Substitutions in a minibinder against a CHAT domain-containing protein

Target, a CHAT domain-containing protein from Cyanophyceae: MTPDLPSKRTILTLASSPVNEARLRLDKEVREIKTALRLAKYGDRFSLEQQWAVRPDDLQDALLDIEPEIVHFCGHGTGVNGLALENEMGTVQLVSTDALARLFKLLTKHVRCVVLNACYSDVQAEAIRQHIDYVVGMNQAIGDEAAINFSKGFYRALANNKTFEEAYEFGCNAIDLQSLPDYLTPVLKKKNE

Starting binder, 63 residues: SQREIYIMAAIQIYADSIERALLDIKHHIKKGASPESKRKIKEEAEYIRRVAEEMIRFIEANQ

The site on the target includes the stretch from Pro18 to Arg25, a loop bearing His76, a strand running through Val92, and the segment from Ala141 to Glu145. The binder faces it with two helices. Structures here are computed rather than measured, and every verdict on binding is a prediction drawn from the modelled interface. Each mutant is compared with the parent sequence, meaning the best design so far.

1. Binder Arg20, in helix 1, packs against target Cys119 and Ile142 to Asp144, hydrogen-bonds to the Ile142 backbone and forms a salt bridge with Asp144. How does R20Q change affinity? Result: It is predicted to lower it, and the parent stays. Gln20 still hydrogen-bonds to Ile142 and Asp144 but packs only on Cys119. The shorter, neutral side chain probably suits this acidic spot less well.

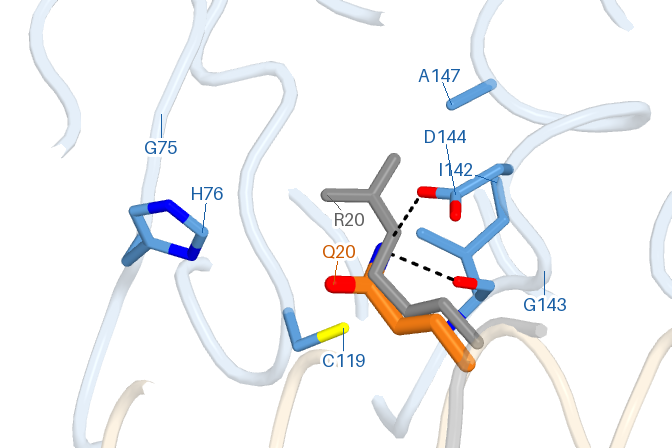
R20Q near target Cys119, Ile142 and Asp144, with the old side chain gray, the new one orange and target residues blue. Here and below, any dashes link polar atoms that lie close in one sampled model; only those that persist from model to model count as bonds in the text.

2. In binder helix 2, Tyr47 rests on target Glu21 and Arg25, while Glu54 packs on Val19 and Asn20 and hydrogen-bonds to the latter. Is a colleague right that Y47P with E54S binds more poorly? Result: Yes, far more poorly by prediction, so both are dropped. Pro47 has no steady contact, Ser54 hydrogen-bonds to target Glu21, and binder Arg50 loses its salt bridge to that residue. Proline may distort the helix, though its effect cannot be separated from the serine's.

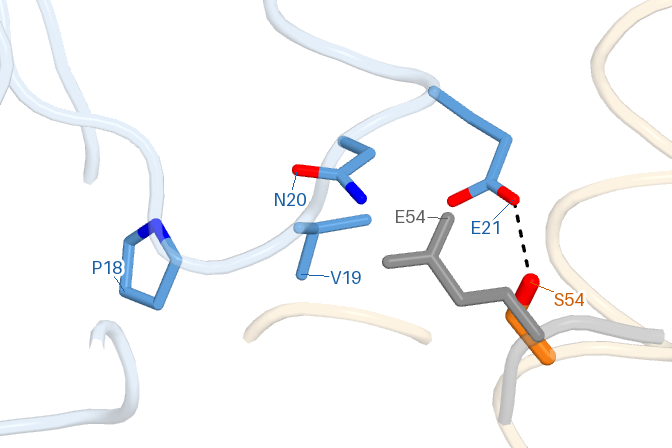
E54S beside target Val19, Asn20 and Glu21.

3. Binder Tyr6, early in helix 1, hydrogen-bonds to target Gln93 and packs on Leu94. Does Y6Q improve, impair or maintain binding? Result: It is predicted to improve it, and this mutant becomes the parent. Gln6 only grazes target Val92 and Gln93, so the contacts do not explain the gain.

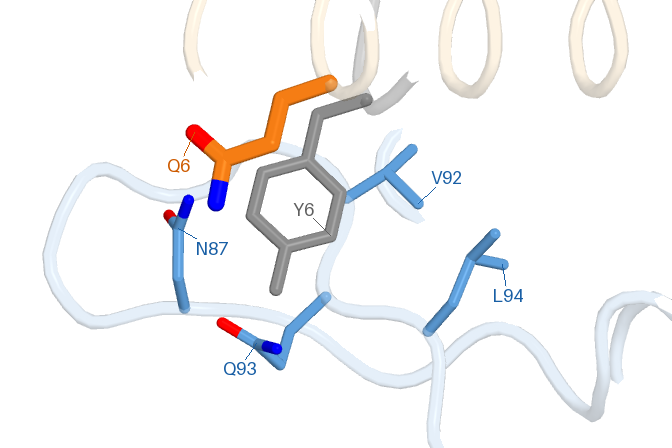
Y6Q beside target Val92, Gln93 and Leu94.

4. In binder helix 1, Ala10 touches target Val92, and Ile13 packs on Pro18, Val19, His76 and Ala84. Does A10M with I13V compromise recognition? Result: No, predicted recognition improves, and both join Y6Q in the parent. Met10 reaches target Pro18, Thr91 and Val92, while Val13 sits against Pro18, His76 and Val92. Enlarging one side chain and trimming its neighbor a turn away may fit this largely nonpolar patch better, but neither can be credited alone.

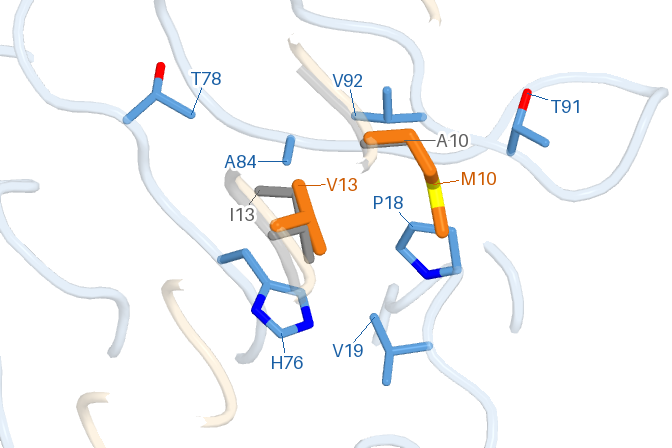
A10M and I13V among target Pro18, His76, Thr91 and Val92.

5. Binder Gln12, in helix 1, leans on target Thr78. Is Q12I worth pursuing? Result: Not for predicted binding, which is about the same, so Gln12 stays. Ile12 only brushes Thr78, suggesting that this contact contributes little.

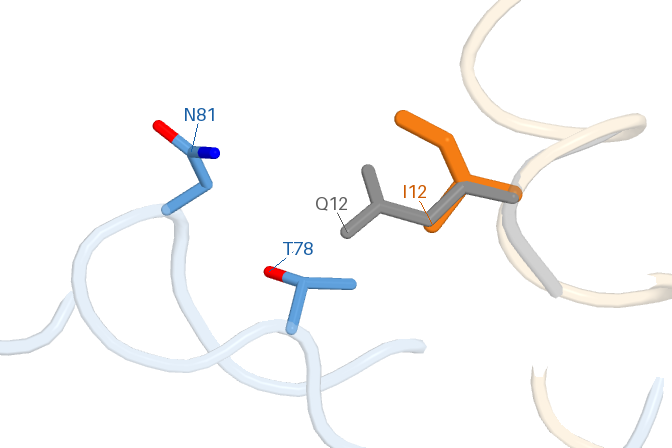
Q12I near target Thr78 and Asn81.

6. Binder Arg20 now hydrogen-bonds to the backbone of target Gly75 as well as Ile142, and still pairs with Asp144. Binder Lys40 hardly reaches target Glu145. Does R20N with K40R improve on the parent sequence? Result: No, predicted binding declines sharply, and neither is kept. Arg40 gains a salt bridge to Glu145, but Asn20 only skims the target, and binder Asp16 loses its hydrogen bond to target His76. Given R20Q, losing Arg20 is the likelier cause.

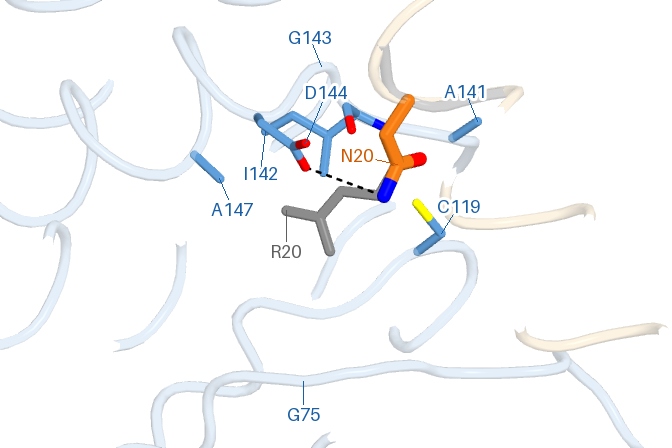
R20N near target Gly75, Ile142 and Asp144.

7. Binder Ile5, near the start of helix 1, has no steady target contact. How does I5K change affinity? Result: It probably leaves predicted affinity unchanged, and the parent stays. Lys5 also makes no lasting contact, so its charge presumably has little to act on.

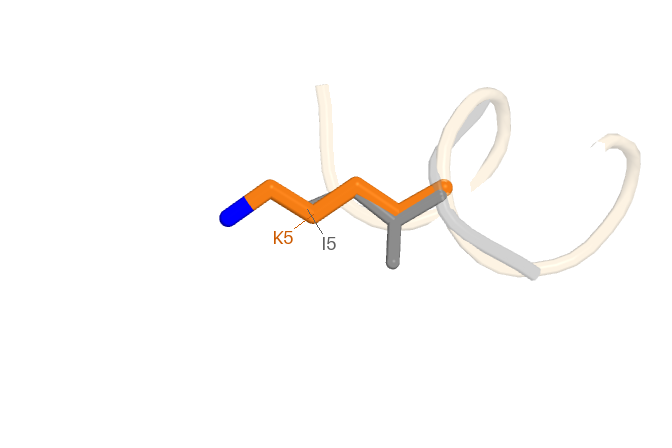
I5K, with no target residue close enough to be drawn.

8. Binder Ser17, in helix 1, lightly touches target Val19, Ala22 and His76. Is it true that S17A binds more poorly than the parent? Result: No, predicted binding is comparable, though the substitution is not adopted. Ala17 just grazes His76, and the serine hydroxyl appears dispensable.

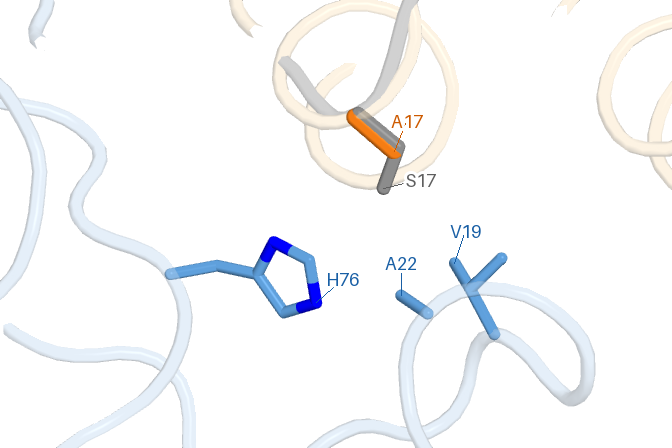
S17A near target Val19, Ala22 and His76.

9. Binder Lys26, late in helix 1, makes no lasting contact with the target. Does K26M improve, impair or maintain binding? Result: It is expected to maintain it, and Lys26 stays. Met26 finds no partner either, which likely explains why removing the charge matters little.

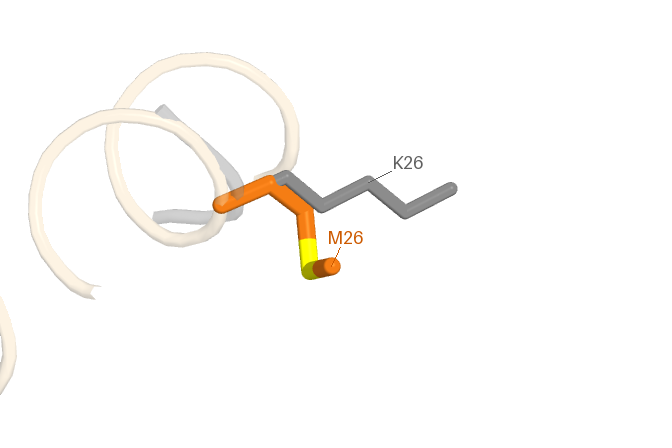
K26M, with no target residue near enough to appear.

10. Binder Arg20 links the backbone of target Gly75 and Ile142 with the side chain of Asp144. Does R20G compromise recognition? Result: Yes, severely in the prediction, and the parent stays. Gly20 scarcely meets the target, and binder Asp16 again loses its bond to target His76. This lone substitution points to Arg20 as an anchor, although glycine may also loosen the helix.

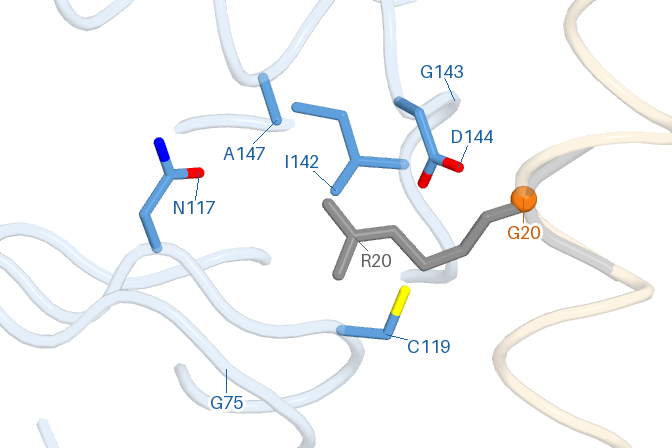
R20G near target Gly75, Cys119, Ile142 and Asp144.

11. Binder Gln6 grazes target Asn87, Val92 and Gln93. Binder Glu54 hydrogen-bonds to the backbone of target Asn20 and Glu21, despite sharing the charge of Glu21. Is Q6F with E54Q worth pursuing? Result: No, it is predicted to bind worse and is set aside. Phe6 packs on target Thr91 and Val92, while binder Val13 loses its contact with Val92. Gln54 removes the charge repulsion but also the hydrogen bonds. Either substitution could be responsible.

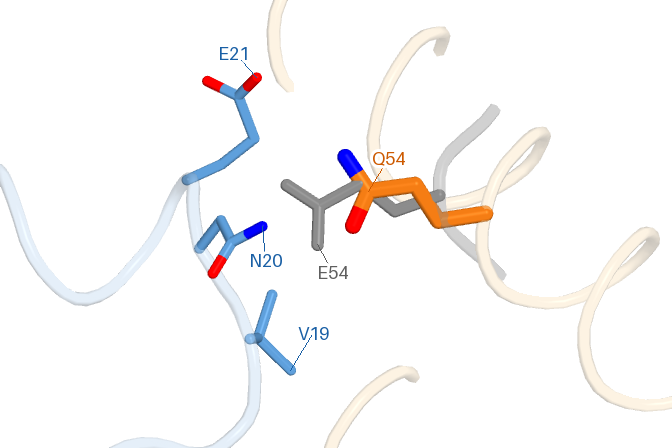
E54Q beside target Val19, Asn20 and Glu21.

12. Binder Gln12 rests on target Thr78, and Phe58, in helix 2, just reaches target Thr91. Does Q12I with F58Y improve on the parent sequence? Result: No, predicted binding is on a par, and neither is carried forward. Ile12 packs on Thr78 this time, Tyr58 remains marginal, and binder Gln6 gains a hydrogen bond to Thr91. Both substituted positions seem tolerant.

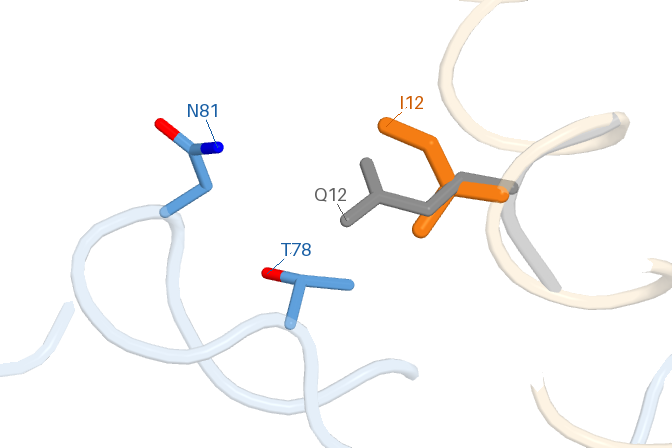
Q12I beside target Thr78 and Asn81.

13. Binder Leu23, about a turn along from Arg20, covers target Ala141, Ile142 and Gly143. How does L23A change affinity? Result: It is predicted to lower it, so Leu23 stays. Ala23 only brushes Gly143, and binder Arg20 stops packing on Ile142, although binder Glu19 gains a hydrogen bond to target Tyr120. Leucine's bulk probably both covers this loop and supports the arginine.

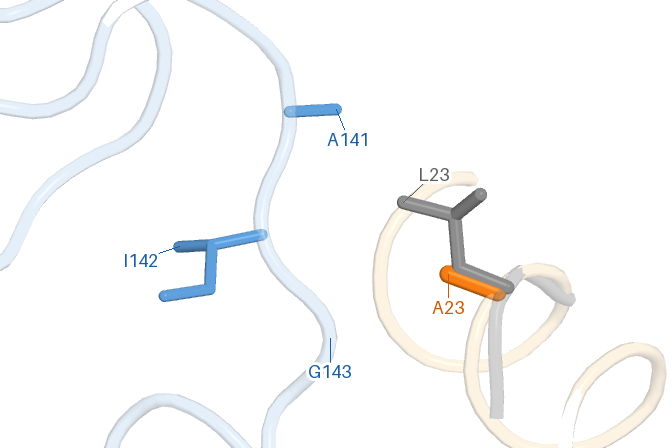
L23A against target Ala141, Ile142 and Gly143.

14. Binder Met10 packs on target Pro18, Thr91 and Val92. Is a colleague right that M10T binds more poorly? Result: No, predicted binding is comparable, and the parent keeps Met10. Thr10 still packs on Pro18 and Val92 and hydrogen-bonds to the Val92 backbone, while binder Gln6 gains bonds to target Asn87 and Gln93. These polar contacts may make up for the smaller side chain.

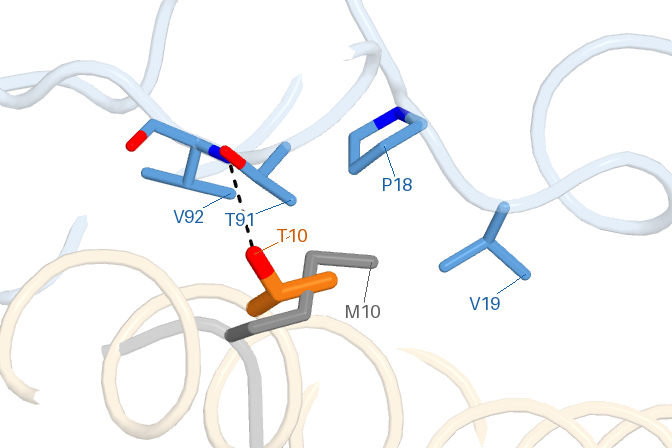
M10T among target Pro18, Thr91 and Val92.

15. In binder helix 1, Asp16 hydrogen-bonds to target His76 and touches Cys119, while His27 packs on target Leu180 and Pro181 and hydrogen-bonds to Asp182. Does D16V with H27L improve, impair or maintain binding? Result: It is expected to impair it, and both are dropped. Val16 packs on target Cys119 and Tyr120, Leu27 packs on Glu145 instead of its old partners, and binder Lys31 loses its bond to the target Gln178 backbone. Neither nonpolar side chain can replace the lost hydrogen bonds, a plausible cause, though their shares are unknown.

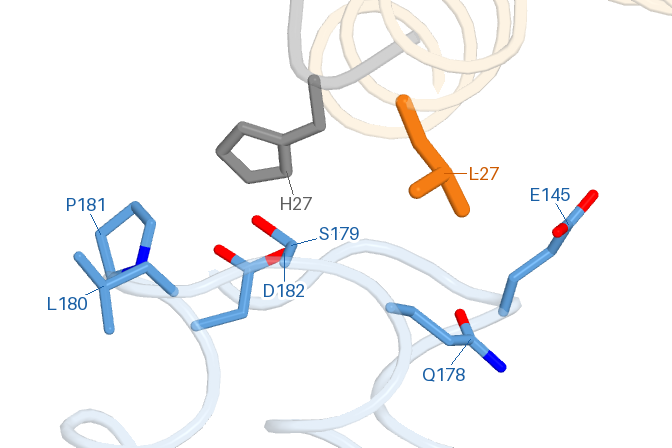
H27L near target Glu145, Leu180, Pro181 and Asp182.

16. Binder Arg20 bonds to target Gly75, Ile142 and Asp144, and binder Tyr47 lies across target Glu21, Ala22 and Arg25. Does R20K with Y47I compromise recognition? Result: Yes, predicted recognition falls steeply, and the parent stays. Lys20 keeps the Asp144 salt bridge but loses both backbone hydrogen bonds, and Ile47 reaches only Glu21. Charge alone may not substitute for arginine's branched, hydrogen-bonding tip, but losing the tyrosine ring could also contribute.

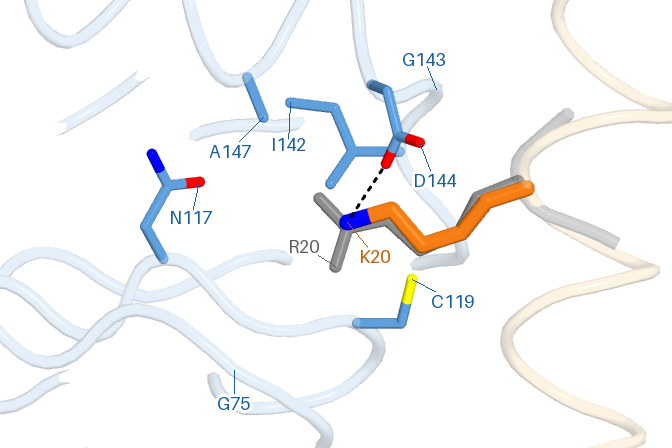
R20K near target Gly75, Ile142 and Asp144.

The best design carries Y6Q, A10M and I13V. It is predicted to bind far better than the starting binder, and its interface is modelled with confidence.

Final binder: SQREIQIMAMIQVYADSIERALLDIKHHIKKGASPESKRKIKEEAEYIRRVAEEMIRFIEANQ

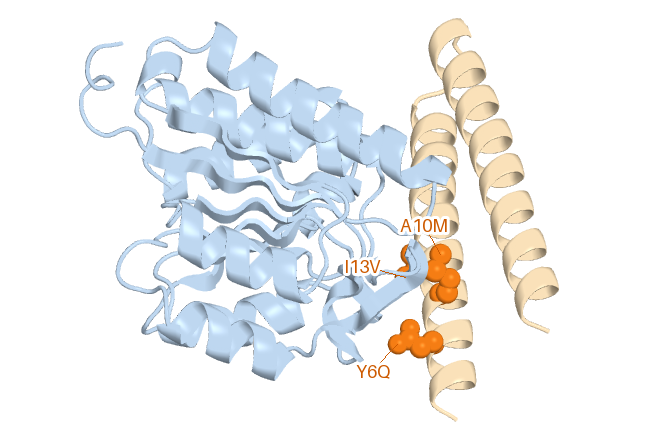
The whole final complex, with the target pale blue, the binder pale orange and the side chains that differ from the start as orange spheres.

The predictions favor, above all, arginine at binder position 20, long enough to reach the backbone of target Gly75 and Ile142 while pairing with Asp144. Every mutant lacking it fares worse. Beside it, they favor a bulky nonpolar residue such as Leu23 over target Ala141 to Gly143. Against target Pro18 and Val92, they favor binder Val13 paired with methionine or threonine at 10, and they prefer glutamine to tyrosine at 6.

On evidence from double mutants only, they also favor keeping the binder's hydrogen-bonding Asp16, His27 and Glu54, and the broad ring of Tyr47 over target Glu21 and Arg25. Binder positions 5, 12, 17, 26 and 58 accept the substitutions tried with no predicted gain. The models argue against shortening side chains 20 or 23 and, more tentatively, against putting proline in helix 2 or trading interface hydrogen bonds for nonpolar packing.